Client: What are the two sequences?

Consultant: The target is a carbonic anhydrase from Pseudonocardiales: MSHEELVRRYEAGGGKLAAANAEGLAVPPSLRTALLTCMDSRIDTFALFGLTLGEVHVLRNAGGVVTDDVIRSLTISQRKLETRDVVVVQHTGCGLTMFSDDDFCEELATEVGMRPPWRTHAFREPALSVRRDMAQLRHDPFLLPETRVRGFVLDTERFVLEEVYLDG

The starting design is a 69-residue minibinder: MTREEIKEKLKEEIKQHPGEFNAVIYFIEEGDENAEYYADERKEMIFGKLDIDYEEGEEILKEAYEELQ

Structure prediction before any mutation:
């Protein structure tokens, strides 16, 4: 049902529109920036920052948090695709604020018969989580030393960004 | 586990997650008011399976980290 709807929309013209929009775009993003946000379906990354196609790499996951796979992706983004800036956006009312990693993984272990080998990166305070991830990005050995990082908490009721500062 | 066994286990974790531990050490060395909170988020990696207090765990973590530099 749902996946069939995606294919139908692609065939009905979405694919041709996407091809037209991508025409002439260079492979490296023109703003030399990677954007990490939560996968929350209400967050429109392009609208939020007034972006057009080809300007940024977009990474999304549960929480908009820096995981090992985010580091892998950013390393490739920087070293092969010329980005230097990273923008992290996490948000208020995120599902990751509503449980602890340990409780969630114990529930999975009970239901599945095994504990997952990964962490959820659950957090209580969005601003503290953003600061943690900014510090990781600034000090990760595989990211380039000239990496510039900015972090924000998006208030999803007002749709207002509040910048987070690592130093203060 | 002995203190040395704990330290060797932490060195293995640091090697697997260098950016995360770099960040924790950064907050500790800066005297950040949330340093213990950030270290505690890594509880299973640092302290969660160990019956040691935070202060002893922090000292062992610093030793493990320094030995890998």
């Amino acid at each position: 049902m749902s996946h069939e709807e995606l294919v139908r929309r692609y065939e009905a013209g979405g694919g041709k529109l996407a091809a037209a929009n991508a025409e002439g775009l260079a492979v490296p993003p023109s703003l030399r920036t990677a954007l990490l946000t939560c996968m929350d379906s209400r967050i429109d990354t392009f609208a939020l920052f007034g972006l057009t196609l080809g300007e940024v790499h977009v990474l999304r996951n549960a929480g908009g948090v820096v995981t090992d796979d985010v580091i892998r992706s950013l390393t490739i983004s920087q070293r092969k695709l010329e980005t230097r800036d990273v923008v992290v956006v996490q948000h208020t009312g995120c599902g990751l604020t509503m449980f602890s990693d340990d409780d969630f993984c114990e529930e999975l272990a009970t239901e599945v018969g095994m504990r997952p080998p990964w962490r959820t990166h659950a957090f209580r305070e969005p601003a503290l989580s953003v600061r943690r991830d900014m510090a990781q990005l600034r000090h990760d050995p595989f990211l380039l030393p000239e990496t510039r990082v900015r972090g924000f908490v998006l208030d999803t009721e007002r749709f207002v960004l509040e910048e987070v500062y690592l130093d203060g | 586990m002995t203190r040395e066994e704990i330290k060797e286990k932490l060195k293995e974790e640091i090697k697997q997650h260098p950016g995360e531990f770099n960040a924790v050490i950064y907050f500790i060395e800066e005297g950040d008011e949330n340093a213990e909170y950030y270290a505690d988020e890594r509880k299973e990696m640092i302290f969660g399976k160990l019956d040691i207090d935070y202060e002893e765990g922090e000292e062992i973590l610093k030793e493990a980290y320094e030995e890998l530099q």

All structures and outcomes here are model predictions, so experiments could show different effects on binding.

Client: Where does the binder sit?

Consultant: It lies against a helical stretch of the target bearing L128, R131, R132, A135, Q136 and H139, and the loops nearby. From the binder's second helix, A23 rests against target A135 and Q136, Y26 against H139, and F27 against R131, R132, A135 and L166. From its third helix, Y38 covers target L128 and R132. Binder E20, D32 and E41 form salt bridges with target R119, R131 and R132, respectively.

Client: What happens with G19S and Y38F in the binder?

Consultant: The design ranks far worse than the start. Binder G19, in the second helix, only grazes target Q136 and H139 to P141, while Y38 hydrogen-bonds to R131 and the backbone of L128. Serine adds a hydroxyl and phenylalanine removes one, but the variant cannot be placed reliably, so neither can be singled out.

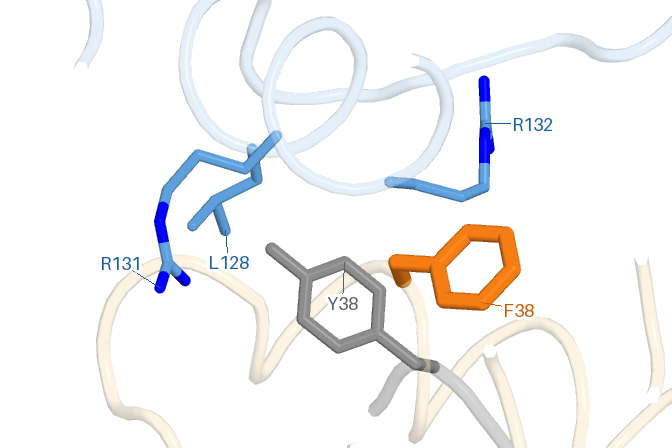
Y38F is overlaid on the earlier pose near target L128, R131 and R132, with the old side chain gray, the new one orange and target residues blue. Throughout, dashed lines are the polar contacts of just the one model drawn; the discussion ignores those that don't recur across predictions.

Client: How about E20Q with Y26F?

Consultant: That is a large predicted loss. Glutamine removes the charge that binder E20 uses to pair with target R119, and phenylalanine strips the hydroxyl from the ring lying against H139. Either could matter, but there is no dependable model of the new contacts.

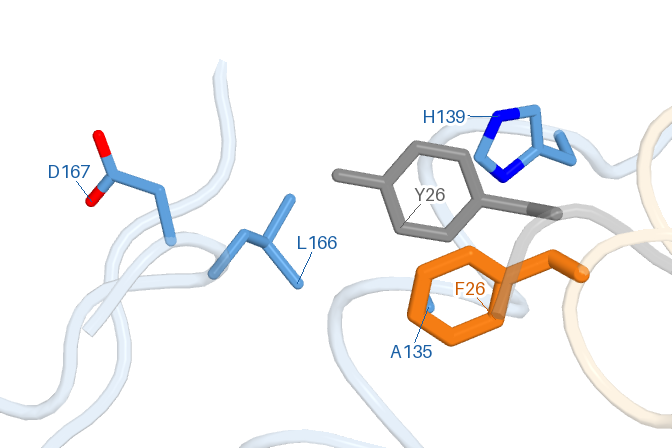
Y26F is shown with target A135, H139, L166 and D167.

Client: And E20F with F27Y?

Consultant: The pair is predicted to destabilize the complex severely. Binder position 20 again loses its charge, and position 27 gains a hydroxyl beside target A135 and L166, where a polar group may lack a partner. This is only inference, as the binder's position becomes uncertain.

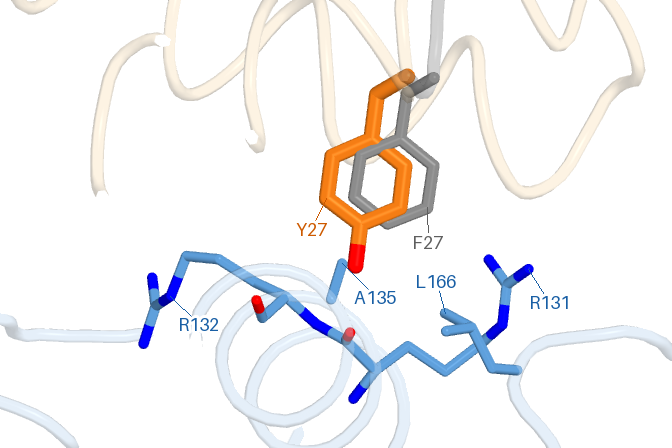
F27Y is overlaid on the earlier pose among target R131, R132, A135 and L166.

Client: What do H17K and P18N do?

Consultant: Predicted affinity decreases sharply. Binder H17, in a loop, lightly touches target D68, and P18 opens the second helix against target P141. Lysine might seem to suit an aspartate, while asparagine gives up proline's rigidity and nonpolar ring. No convincing arrangement emerges to separate their effects, and the start remains the best design so far.

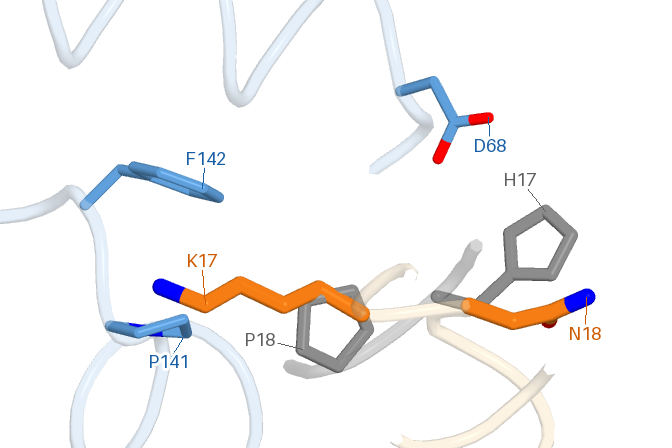
H17K and P18N are overlaid on the earlier pose near target D68, P141 and F142.

Client: What about G48P and G57F?

Consultant: Together they give a large predicted gain. Neither glycine has a lasting contact with the target. The new proline, in a binder loop, rests against target D102, while F57 in the fourth helix stays off the interface. Replacing flexible glycines may steady the binder's fold, though the credit cannot be divided. Both carry forward in what is now the best design so far.

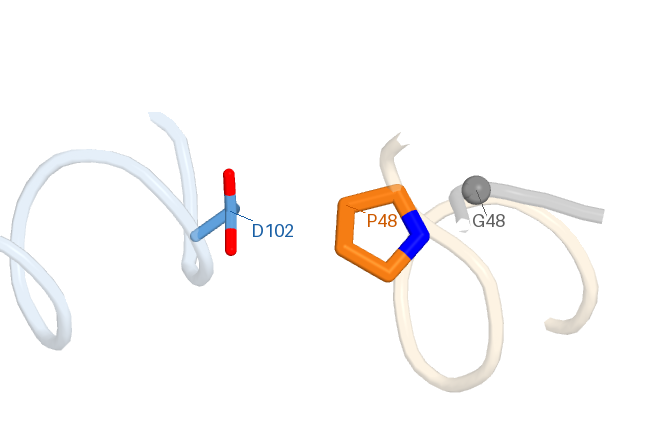
G48P is shown beside target D102, with the old binder overlaid on the new pose.

Client: Suppose we add G19I, Y38F and E58K?

Consultant: The modelled interface deteriorates badly. Binder I19 reaches target I71 and D140, and F38 keeps L128 and R132 but loses the tyrosine's hydrogen bonds. K58, in the fourth helix, makes no contact. Elsewhere, binder N34 and Y37 gain hydrogen bonds, while H17 loses the one it had acquired to target D68 and P18 leaves P141. These mixed changes identify no clear cause.

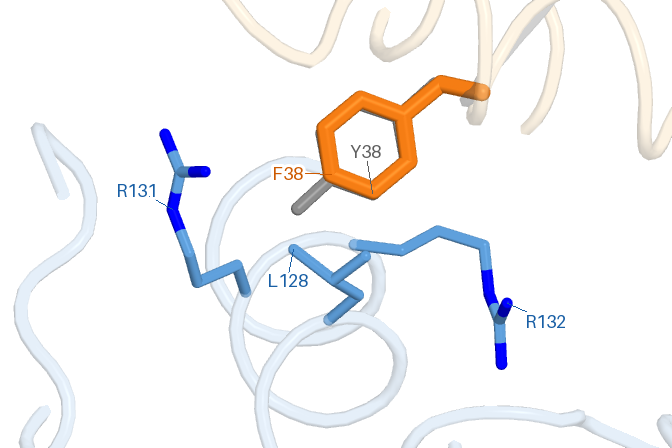
Y38F is shown with target L128, R131 and R132.

Client: How do E20F, Y38L and P48H fare?

Consultant: They rank far below the best design so far. They remove the binder's acid facing target R119, the aromatic ring over L128 and R132, and the proline beside D102. With several contacts disturbed and no trustworthy placement, the loss cannot be apportioned.

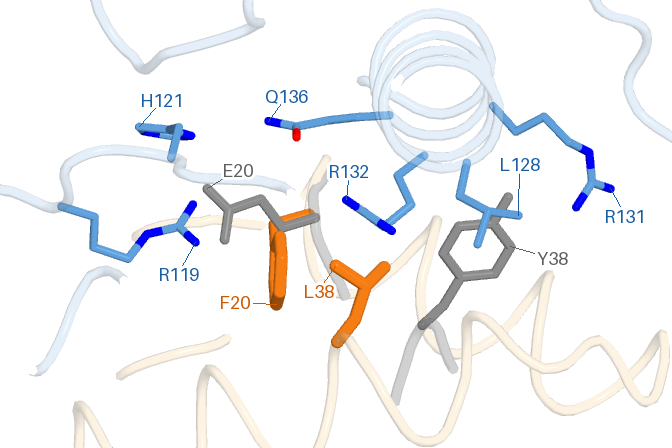
Y38L and E20F are shown with target R119, H121, L128, R131, R132 and Q136.

Client: What about Y26F, D32T and E44V?

Consultant: The prediction is a steep loss. Binder Y26, now against both H139 and L166 of the target, loses its hydroxyl. Threonine cannot replace the salt bridge from loop residue D32 to target R131. E44, in the third helix, has no persistent contact to lose. The variant's pose is too doubtful to say more.

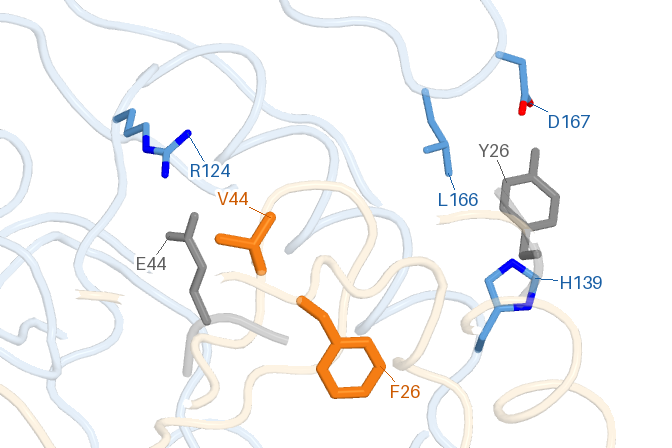
Y26F and E44V are overlaid on the earlier pose near target R124, H139, L166 and D167.

Client: And H17K with G19L?

Consultant: This is predicted to destabilize the complex greatly. Binder H17 hydrogen-bonds to target D68 and leans on R119, so lysine would bring positive charge near an arginine as well as an acid. Leucine adds bulk near target H139 to P141. Whether either fits is unclear, since no reliable complex results.

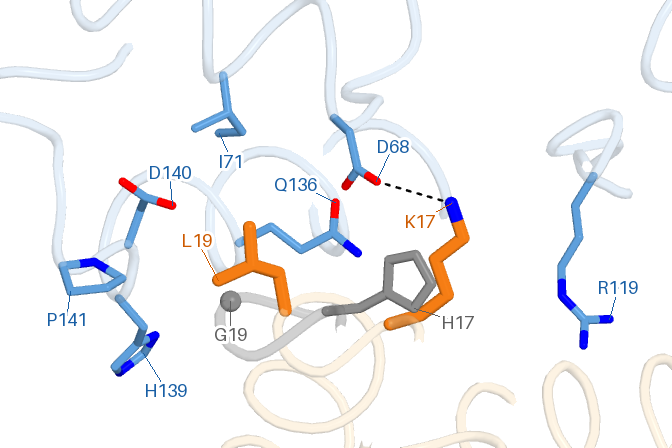
G19L and H17K are shown with target D68, I71, R119, Q136 and H139 to P141.

Client: What do E30Q and Y38F give?

Consultant: The modelled interface improves. Binder F38 gives up the tyrosine's hydrogen bonds but nestles against target L128, R131 and R132, suggesting that the ring matters more than the hydroxyl. Position 30, in the second helix, loses a charge and has no lasting target contact before or after. Neither mutation is isolated, but Y38F evidently need not be harmful. Both join the best design so far.

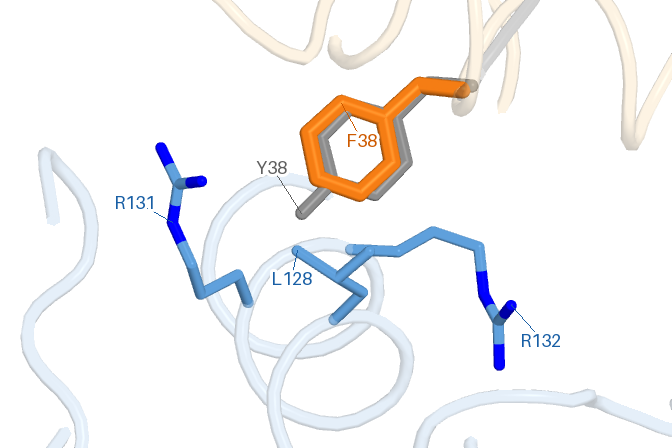
Y38F is shown beside target L128, R131 and R132.

Client: How about H17M and F27W?

Consultant: That design ranks much worse. Binder M17 touches target D68 but loses histidine's hydrogen bond and its contact with R119. W27 holds R131 and A135 and reaches R132, but no longer meets L166. Binder Y26 also leaves L166, and A23 leaves Q136, so the larger ring may be displacing the helix.

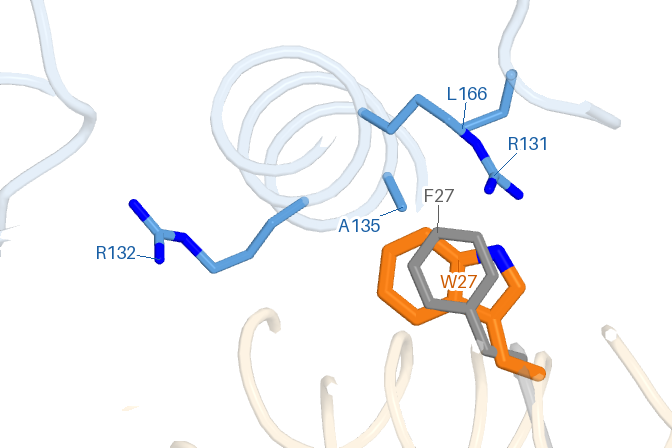
F27W is shown with target R131, R132, A135 and L166.

Client: What happens with H17L, G19H and K49Q?

Consultant: Predicted affinity decreases a great deal. Binder L17 only brushes target D68 and R119, while H19 gains contact with I71, Q136 and D140. Glutamine removes the salt bridge between loop residue K49 and target D102, and neighbouring P48 loses D102 too. Releasing that loop may cost more than H19 adds.

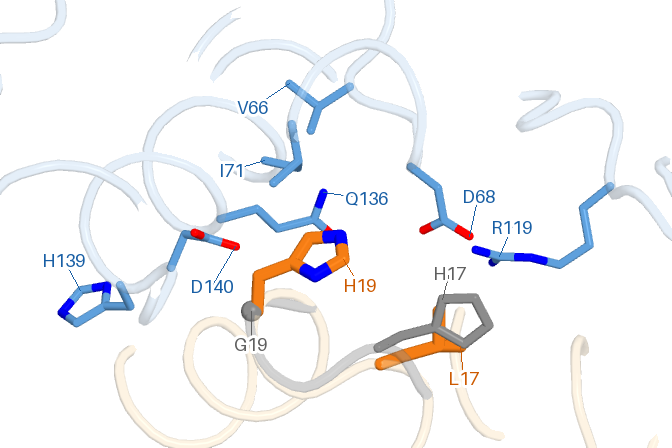
G19H and H17L are shown with target D68, I71, R119, Q136, H139 and D140.

Client: And H17W with A23I?

Consultant: It is a heavy predicted loss. Binder W17 keeps target R119 but drops the hydrogen bond to D68. I23 adds H139 to alanine's contacts with A135 and Q136, yet binder P18 leaves P141 and E20 leaves Q136. A bulkier residue at 23 may wedge the helices apart, although W17 could also be responsible.

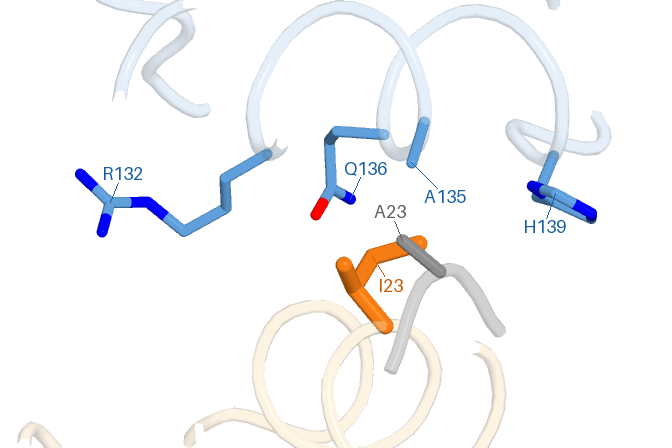
A23I is shown with target R132, A135, Q136 and H139.

Client: What about Y26F with E41A?

Consultant: Here the modelled interface deteriorates markedly. In the best design so far, binder Y26 hydrogen-bonds to target D167 and touches H139 and L166, whereas F26 retains only H139. Alanine in the third helix removes E41's salt bridge and all its contact with target R132. Both polar anchors plausibly contribute.

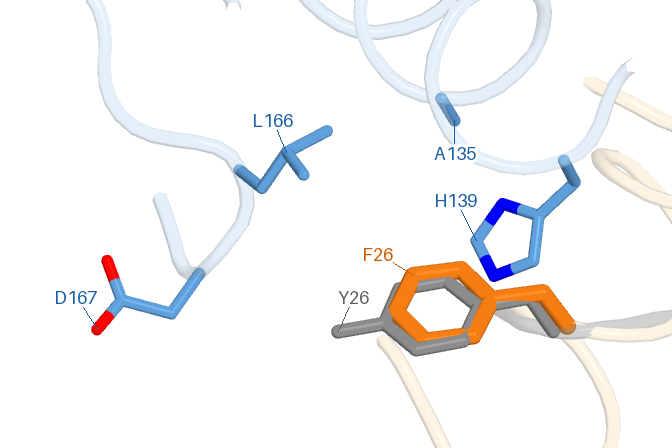
Y26F is shown beside target A135, H139, L166 and D167.

Client: How do G19I, N22Q and I46V do?

Consultant: They are predicted to stabilize the complex. Binder I19 sits against target Q136, H139, D140 and P141, which glycine only grazed. Q22 stays against H139 without asparagine's hydrogen bond to its backbone, and V46, in the third helix, remains off the interface. Binder Y37 gains hydrogen bonds to the backbone of target R124 and E125, while H17 loses D68 and R119, and P18 loses P141.

Better filling at 19 is a plausible contributor, but G19I also appeared in a much poorer design, so context seems to matter. All three carry forward into the best design so far.

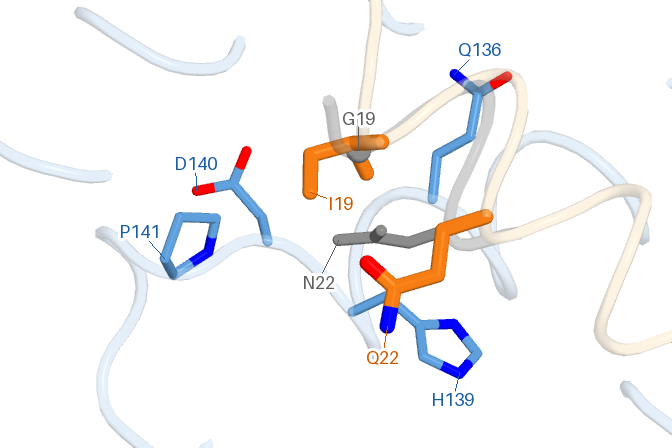
G19I and N22Q are shown with target Q136, H139, D140 and P141.

Client: What do Y26R and D32Y do?

Consultant: The design ranks far lower. Arginine could in principle pair with target D167, but it sacrifices the binder's ring against H139 and L166. Tyrosine at 32 removes the charge facing target R131. The binder has no credible placement, so these remain possible reasons only.

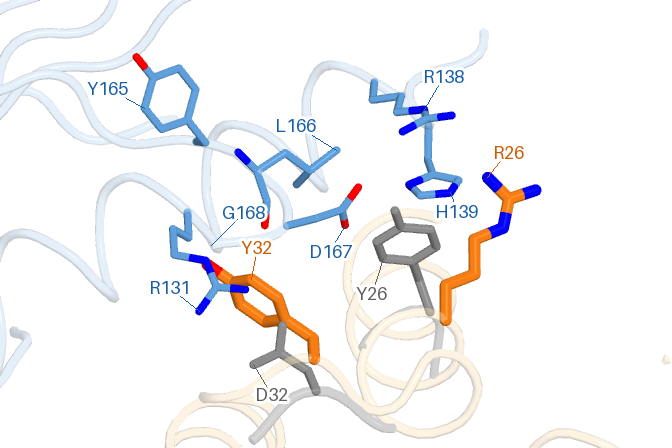
Y26R and D32Y are overlaid on the earlier pose near target R131, R138, H139, L166 and D167.

Client: And I19M with F27Q?

Consultant: Predicted affinity decreases steeply. Methionine puts a more flexible chain in the binder's spot beside target H139 to P141. Glutamine replaces the ring covering A135, L166, R131 and R132 with a polar group, probably a poor match there. The new contacts cannot be modelled with any assurance.

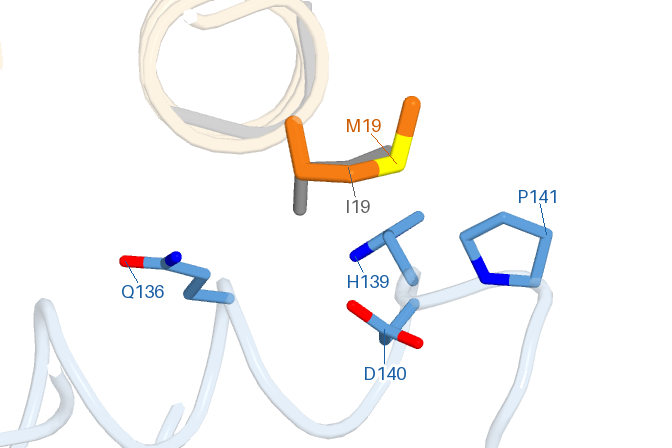
I19M is shown with target Q136, H139, D140 and P141.

Client: What about A23W with F27Q?

Consultant: This brings a large predicted loss. Binder W23 touches target R132 and A135 but leaves Q136, and Q27 trades its broad packing for a hydrogen bond to R131. Binder I19, E20 and Q22 lose contact with D140, Q136 and H139, respectively. Crowding at 23 and poorer coverage at 27 could both unseat the helix.

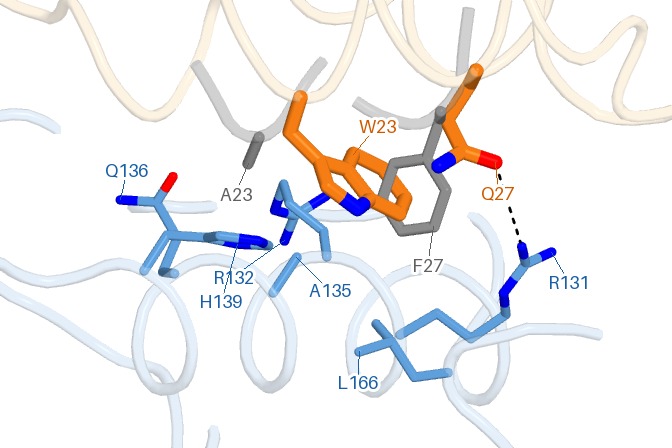
A23W and F27Q are shown with target R131, R132, A135, Q136, H139 and L166.

Client: Which design is best overall?

Consultant: It is the one carrying G19I, N22Q, E30Q, Y38F, I46V, G48P and G57F, which ranks far better than the start and has a confidently predicted interface: MTREEIKEKLKEEIKQHPIEFQAVIYFIEQGDENAEYFADERKEMVFPKLDIDYEEFEEILKEAYEELQ

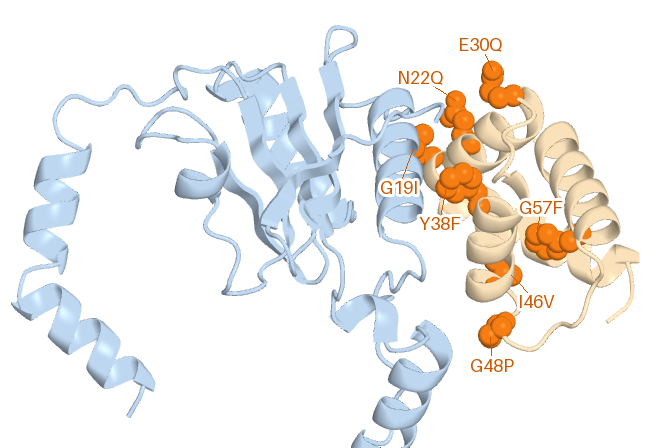
The whole final complex is shown with the target pale blue, the binder pale orange and the side chains that differ from the start as orange spheres.

Client: So what does this target want from a binder?

Consultant: The predictions favor a close-fitting second helix, with isoleucine at 19 against target Q136 and H139 to P141, and a small alanine at 23 over A135. Tyrosine at 26 reaches H139, L166 and D167, and phenylalanine at 27 covers R131, R132, A135 and L166. In the third helix, they favor an aromatic ring at 38 over target L128, with no need for a hydroxyl, and Y37 bonding to the backbone of R124 and E125.

Around that core, the target's arginines suit acids: binder E20 pairs with R119, D32 with R131, D40 with R124 and E41 with R132. Binder P48 and K49 meet target D102.

The predictions disfavor enlarging 23, replacing Y26 or F27, and removing those salt bridges that were mutated. Since mutations always come in combination, these preferences are inferences rather than proven effects of single residues.